# Reading the interface of a minibinder against ribosomal protein uL10

Our target is uL10 from Bacillota, a protein of the large ribosomal subunit that helps form the stalk where translation factors dock. The site is a largely helical, leucine-rich surface in its C-terminal half, bordered by strands, loops and charged side chains. We begin with a three-helix binder of 64 residues.

Target sequence: MVTRRQKEETVEVLEEKFKRAQSVVLADFQGLSVADMNLLRSMAREAGVEFRVVKNSLVLLATQRAGIEGLEPFLVGPTGVAFGYEDPVTPAKVISRFGAKTKKELSFKGGYLEGRVLGAEEVKSLAALPTRTELLGQLAGTVQGPVAAFHRVLAGNLRGLVIALNRIAEQKTQAA

Starting binder: SKIQLFALFYMLGRILKEEGPTVDEIMRIFEREVEEHAEDYEEAFGASKEEQYEILREVRRLLQ

This is the structural model for those sequences.
Amino acid sequence: MVTRRQKEETVEVLEEKFKRAQSVVLADFQGLSVADMNLLRSMAREAGVEFRVVKNSLVLLATQRAGIEGLEPFLVGPTGVAFGYEDPVTPAKVISRFGAKTKKELSFKGGYLEGRVLGAEEVKSLAALPTRTELLGQLAGTVQGPVAAFHRVLAGNLRGLVIALNRIAEQKTQAA
Amino acid sequence: SKIQLFALFYMLGRILKEEGPTVDEIMRIFEREVEEHAEDYEEAFGASKEEQYEILREVRRLLQ
């Protein structure tokens, strides 16, 4: 049984998370067992993503207080919310990895990325990108010597990196 | 997709900002990429040159 005070505390916590998050992904978790949910939360935690199941009415209030508009159409039916604080793609990637691992793919409802409301297809496309940590690894592999010239090395490789990442995404799409 | 291009520039901008370059220096690099290679990015991500500059304006705002 949830009291009015408990609901207000939940909304306040969610409001802060919406304000802090770089990206938020909304997904339908219908059909997941308790064990599935525990695995998803564990995978999210390992990736630095916070996954929560919260009533749609409380999410709506929290987004309104955080000044986020446009998520209302997604707040229908069972809703899981994945908060990403360190990069924009990890919430979508964790949910996709869970689906691949368990063969229980969650449907993306939509999301939010730094002031932009995203549809389900846009969220899905983000899952194909490398995370911030993976990008750092790729950049470290191209940097030689002291960090002082780091921006000059990246400027020389930026076009190649962006194009290569998109070709990988295209290959995955064509394999389907 | 256009959101993919935005996310890539945003993540790269955040990484570079931590390594020393100013936001102005970072954005000059990104603007040069768009000016010189906009057709490649349009083909790869479906973002017109104008949309690429709009993406860069948003990235600049978020890095500041």

All the structures and binding effects here are computed estimates, and would need experiments to confirm them. Each candidate is built from the working design, our best so far, and compared with it. Substitutions are always in the binder, and residues numbered above 64 are always the target's.

## F6->Q/L16->V

Introduced into this binder, F6->Q/L16->V is a large predicted setback for binding. Both positions lie in helix 1. The F6 ring rests against target L113 and R116, whereas glutamine offers only a hydrogen bond to R116. Valine at 16 keeps L154 and adds F150. Lost hydrophobic cover at 6 may be the cost, though valine is also a poorer helix former. We keep the starting design.

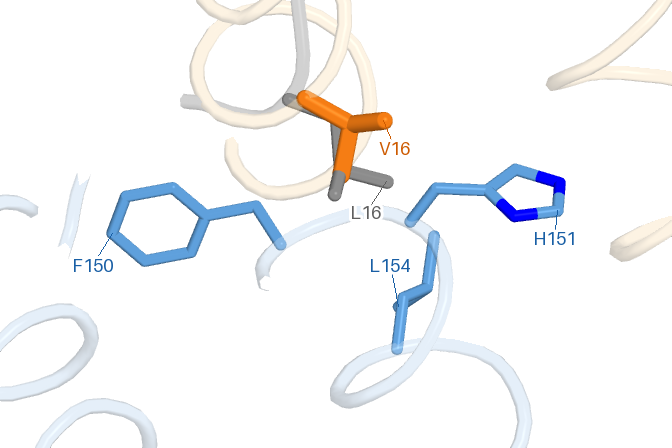
L16->V beside target F150, H151 and L154, with the old side chain gray, the new one orange and target residues blue, as in all the close-ups. Here and below, any dashes link polar atoms that lie close in one sampled model; the text follows the consensus of the predictions, so the two can differ.

## Q4->F/I55->L

The predicted affinity of the Q4->F/I55->L variant comes out behind the working design. Binder Q4 hydrogen-bonds to the backbone of target S125 and leans on L129. Phenylalanine spreads toward A128, L165, N166 and A169, but cannot make that bond. Position 55, in helix 3, has no lasting target contact either way. Wider contact may be poor payment for a well-placed amide.

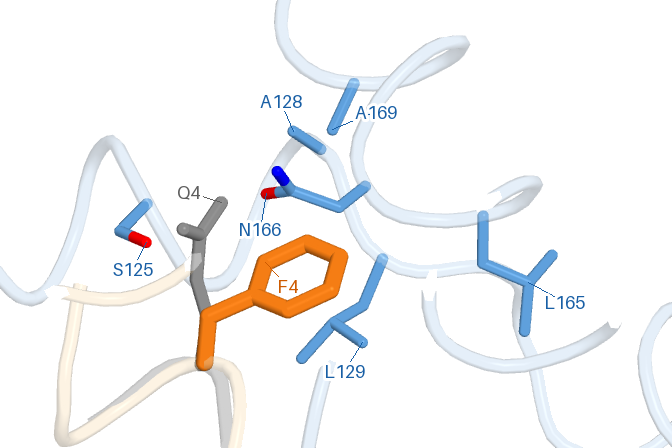
Q4->F among target S125, A128, L129, L165, N166 and A169.

## Q4->A/M11->L

As long as Q4->A/M11->L is included, the binder is predicted to fall far short of the working design. Alanine keeps L129 but gives up S125. Binder M11 lies against target D87, P88, V89 and L135, while leucine meets only P88 and R132. Methionine's long, flexible chain probably follows this surface better than a branched one, though either substitution could contribute.

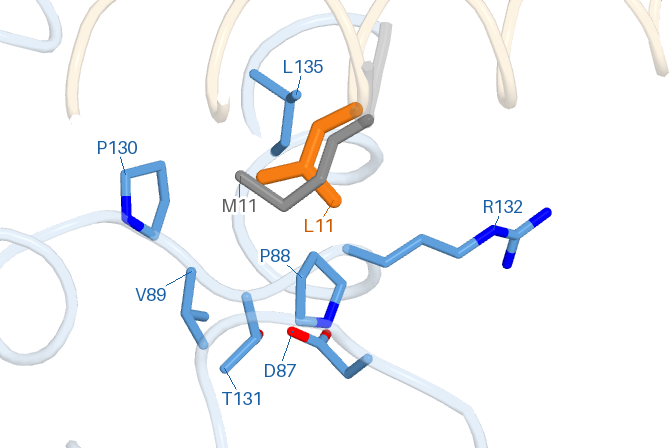
M11->L near target D87, P88, V89, R132 and L135.

## M11->V/I15->M

For M11->V/I15->M, the computed outcome is strongly negative for binding. Before the change, these neighbours on helix 1 cover a continuous patch, with I15 against target R132, L135, L136 and L139. The variant cannot be placed reliably on the target, so we cannot read its contacts. Reshaping both side chains may spoil the fit.

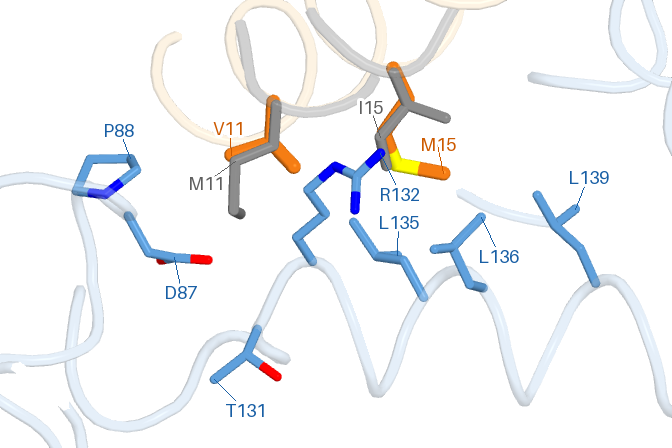
I15->M and M11->V with target P88, R132, L135, L136 and L139.

## L8->A/L62->R

Once L8->A/L62->R is introduced, we have a weaker predicted binder. Binder L8 sits against target L129 and L165, and alanine only grazes L129. In helix 3, arginine keeps the contact that L62 has with target E114, adding a salt bridge and a hydrogen bond to its backbone. Those gains at the rim may not cover the loss of hydrophobic bulk at 8.

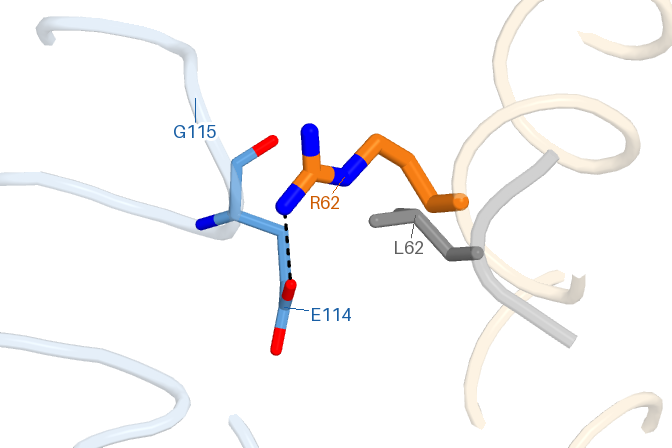
L62->R beside target E114 and G115.

## Y10->L/F45->Y

Y10->L/F45->Y is expected to improve binding. Leucine at 10 gives up tyrosine's hydrogen bond to target E114 and scarcely reaches that residue, but binder R14 now forms a salt bridge with it. In helix 2, tyrosine at 45 keeps the ring against V162 and N166, and adds a hydrogen bond to the V162 backbone. Either new polar link could help. We carry both substitutions forward as the working design.

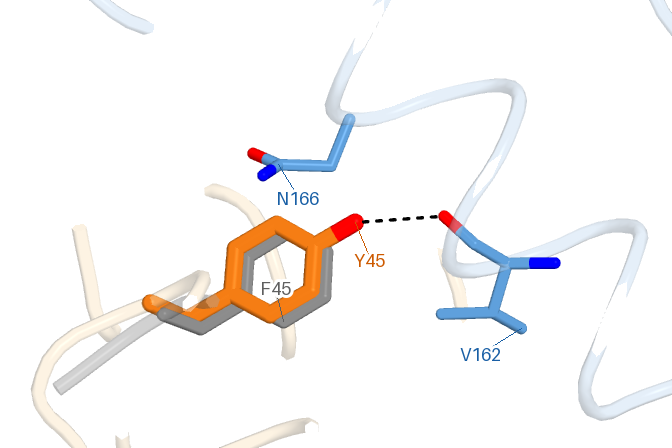
F45->Y against target V162 and N166.

## Q4->A/Y45->F

In this binder, Q4->A/Y45->F is a predicted setback. Alanine still touches target L129, and phenylalanine still touches V162 and N166, but the hydrogen bonds to the backbones of S125 and V162 both disappear. Binder Y41 gains one to the R159 backbone, evidently without making up the difference. The bonds from 4 and 45 may matter, though we cannot apportion the loss.

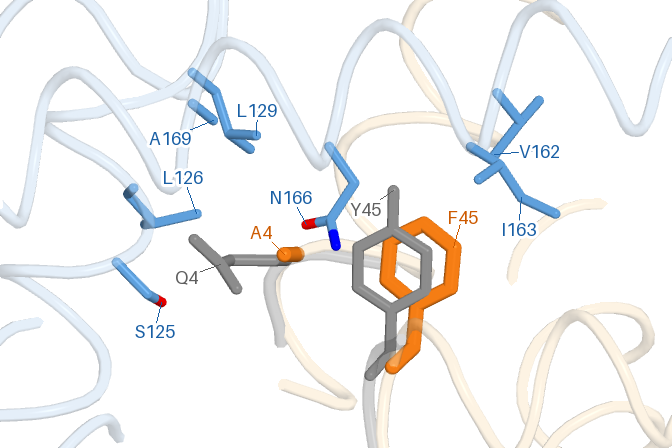
Q4->A and Y45->F with target S125, L129, V162 and N166.

## I15->A/E19->Q

Set against the working design, the I15->A/E19->Q variant comes out behind in modelled affinity. Binder I15 touches target R132 and L136, and alanine retains only L136. At the end of helix 1, E19 lies against F150, while glutamine finds no stable partner. Both positions give up contact, which plausibly loosens this end of the helix.

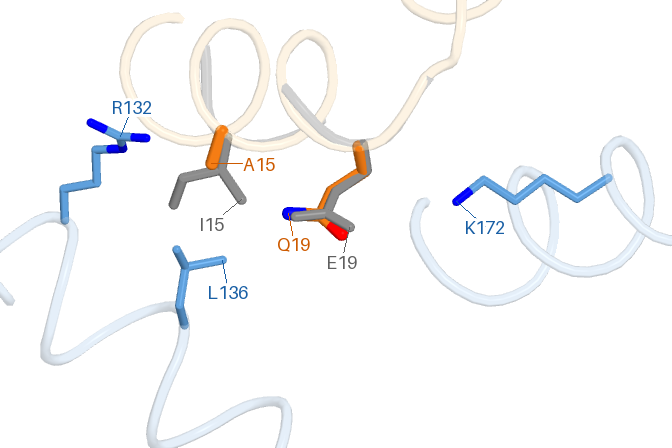
I15->A and E19->Q with target R132, L136 and K172, the old binder laid onto the new pose.

## I55->L/L62->Y

With I55->L/L62->Y included, the binder is expected to underperform the working design. Position 55 only brushes target R116, before and after. Tyrosine at 62 stays against E114 and adds a hydrogen bond to its backbone. These contacts do not explain the loss.

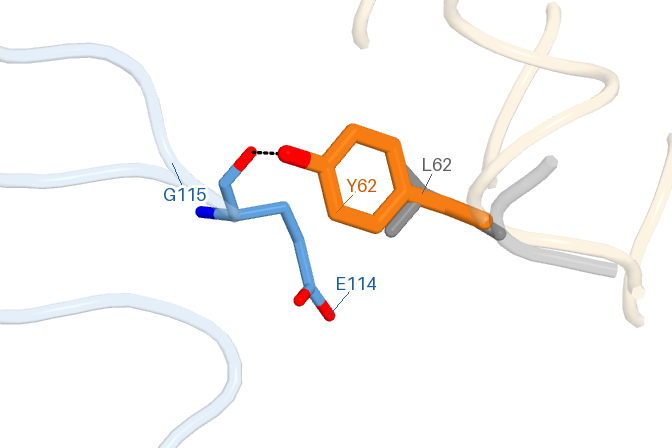
L62->Y next to target E114 and G115.

## E18->R/L62->Y

The computed outcome of E18->R/L62->Y is negative for binding. Binder E18, in helix 1, forms a salt bridge with target R132. Arginine replaces that attraction with two positive charges close together, a likely penalty. Tyrosine again bonds to the E114 backbone, but it also appears in the previous weaker candidate, so we cannot blame charge alone.

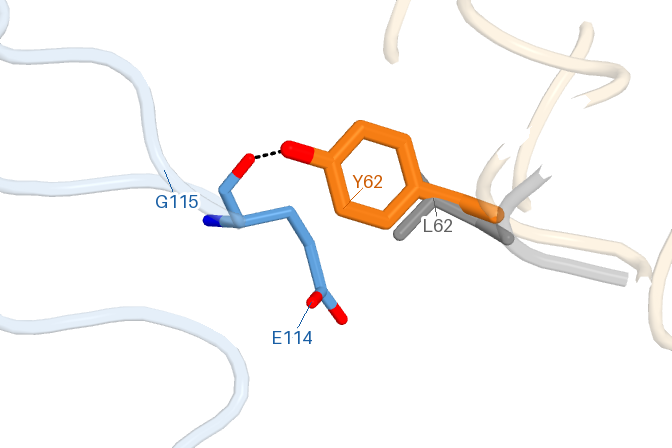
L62->Y alongside target E114 and G115.

## R14->D/D40->G

Once R14->D/D40->G is introduced, the binder is predicted to be neither tighter nor weaker. Binder R14 hydrogen-bonds to target Q22 and pairs with E114, while aspartate only skims target Q22 and R132. In helix 2, glycine removes D40's salt bridge to R159 and its contact with I163. Exposed salt bridges often contribute little, because water competes for the charges, though opposing effects could also cancel here. The working design stays.

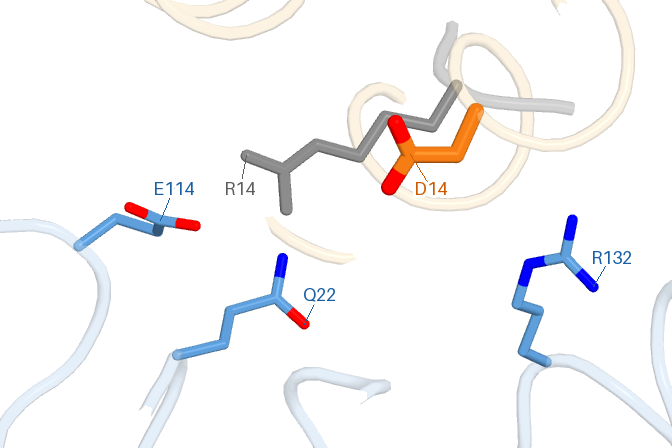
R14->D among target Q22, E114 and R132.

## M11->L/L62->Y

M11->L/L62->Y is expected to weaken binding greatly. Leucine at 11 keeps target P88 and L135, but trades V89 for R132. Tyrosine makes its familiar bond to the E114 backbone. With other partners, L62->Y gives smaller losses, whereas every candidate replacing M11 falls far behind. That points toward the methionine, without isolating it.

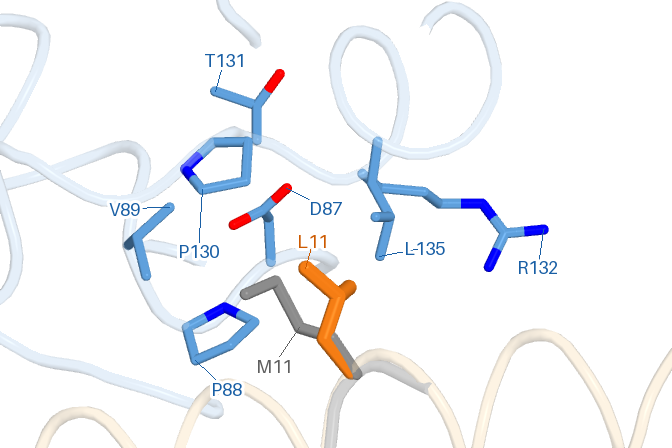
M11->L with target P88, V89, R132 and L135.

## S1->Y/D40->K

Introduced into the working design, S1->Y/D40->K is a predicted improvement for binding. At the binder's N-terminus, serine's hydrogen bond to target S125 gives way to a ring lying across E121, E122 and S125. Lysine at 40 abandons R159 and I163 and only just reaches N166.

The binder also shifts on the target, bringing its F6 against E114, L8 against P130 and F9 against L161. The gain may come from the ring, from releasing the R159 pairing, or from the new seating as a whole. Both substitutions enter the working design.

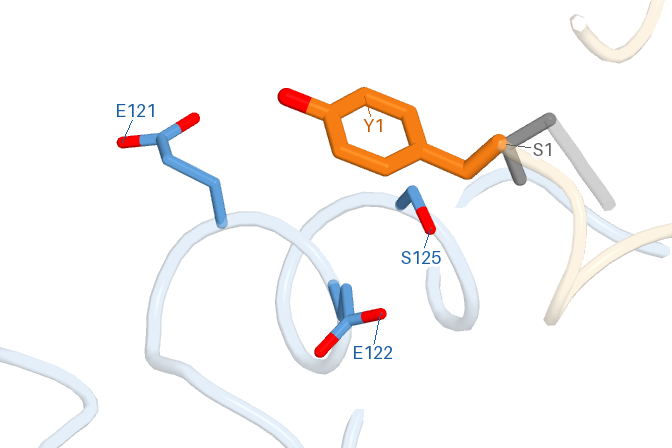
S1->Y beside target E121, E122 and S125.

## I3->L/E18->Y

The predicted affinity of the I3->L/E18->Y variant comes out far behind. Binder I3 nestles among target L113, L118, E122 and L126, and E18 pairs with R132. No trustworthy binding position emerges for the variant. Changing the branching at 3 and removing the charge at 18 may unsettle both ends of helix 1.

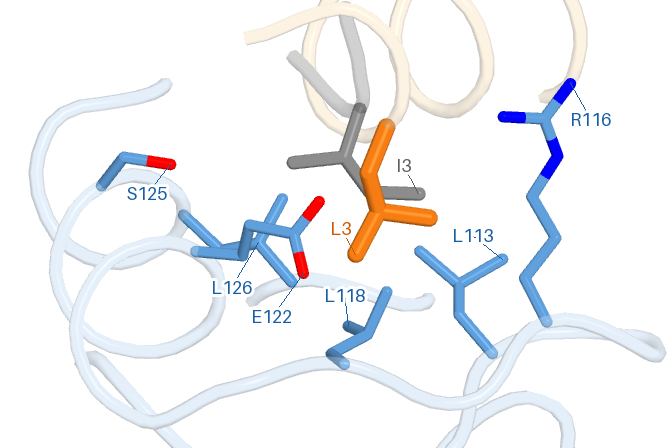
I3->L with target L113, L118, E122 and L126, the variant laid onto the earlier design's pose.

## Y1->S/Q4->N

As long as Y1->S/Q4->N is included, the binder is predicted to trail the working design. Serine regains its hydrogen bond to target S125 but leaves E121 and E122. Asparagine bonds to S125 and the L126 backbone, yet lacks the bond that the longer Q4 now makes to K172. The binder moves, and its F9 loses L161. Reach may matter more here than added local hydrogen bonds.

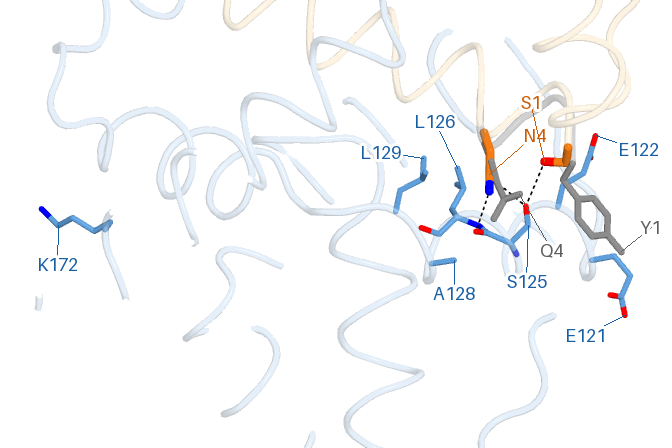
Q4->N and Y1->S with target E121, E122, S125, L126 and K172.

## Q4->N/A7->I

For Q4->N/A7->I, the computed outcome is heavily negative for binding. Asparagine hydrogen-bonds to target S125, but loses the links to its backbone and to K172. Binder A7, in helix 1, lightly touches P88, V89, L113, L126 and L129, and isoleucine presses against P88, L113 and L129. The binder shifts, and its I3 loses L113 and L126. The larger side chain may act as a wedge in a space suited to alanine.

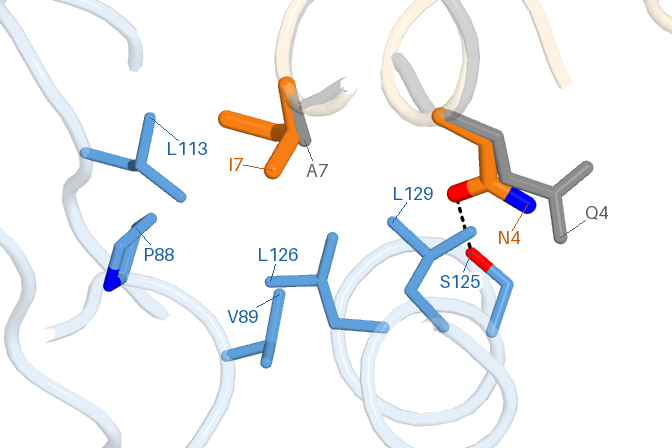
Q4->N and A7->I with target P88, L113, S125 and L129, the old binder laid onto the new pose.

## L10->Y/Y45->F

Once L10->Y/Y45->F is introduced, we have a much weaker predicted binder. Tyrosine at 10 restores the hydrogen bond to target E114, which leucine hardly reaches. Phenylalanine at 45 touches L161 and L165, but loses the bond that Y45 makes in this pose to the L165 backbone. The binder slides, and its F9 and L12 both leave L161. This reversal supports L10 and Y45 as a pair, without separating their effects.

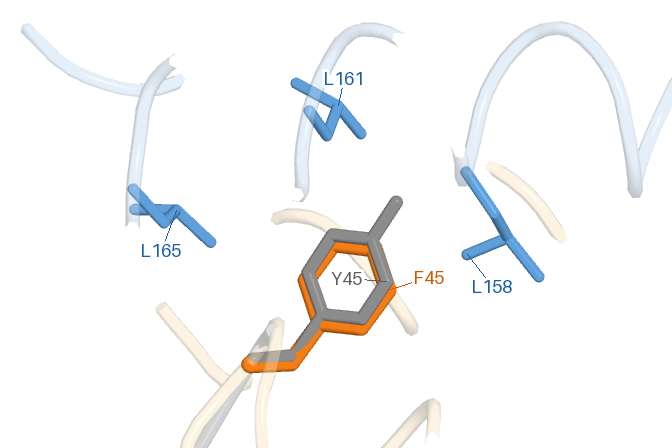
Y45->F with target L158, L161 and L165, the old binder laid onto the new pose.

## The design we keep

The best design carries S1->Y/Y10->L/D40->K/F45->Y. It is predicted to bind better than the starting binder, with a confidently modelled interface.

Final binder: YKIQLFALFLMLGRILKEEGPTVDEIMRIFEREVEEHAEKYEEAYGASKEEQYEILREVRRLLQ

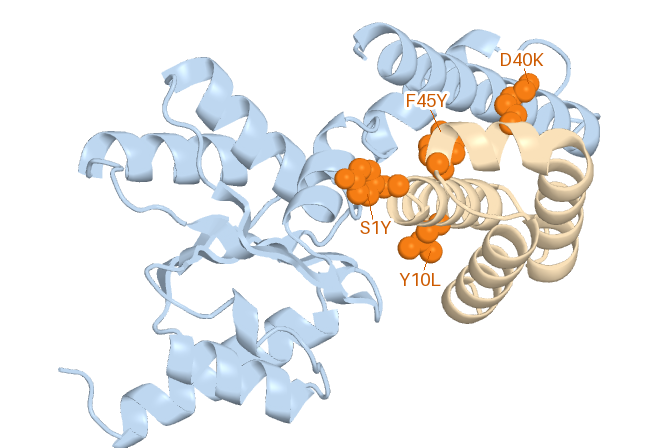
The whole final complex, with the target pale blue, the binder pale orange and the side chains that differ from the start as orange spheres.

## What this target wants

Because every candidate pairs substitutions, our preferences for single positions are inferences. The predictions favor a closely fitted hydrophobic face on binder helix 1: I3 by target L113 and L126, aromatic F6 by L113 and R116, L8 by L129 and L165, flexible M11 by P88 and V89, and I15 by L136. Between them, position 7 appears to need a small side chain.

Around that face, they favor Q4 reaching the S125 backbone and K172, acidic E18 opposite R132, and a Y45 hydroxyl within reach of the L165 backbone. Y45 is favored together with leucine at 10, and tyrosine at 1 together with lysine at 40. The starting salt bridge from 40 seems dispensable, as may be the one from 14.

The predictions discourage shortening 4, 8 or 15, putting a branched side chain at 11, crowding 7, or facing R132 with a positive charge. Extra polar bonds from 62 bring no predicted gain in any pairing tried. What they favor overall is side chains of the right length and shape, held by a few well-placed polar links.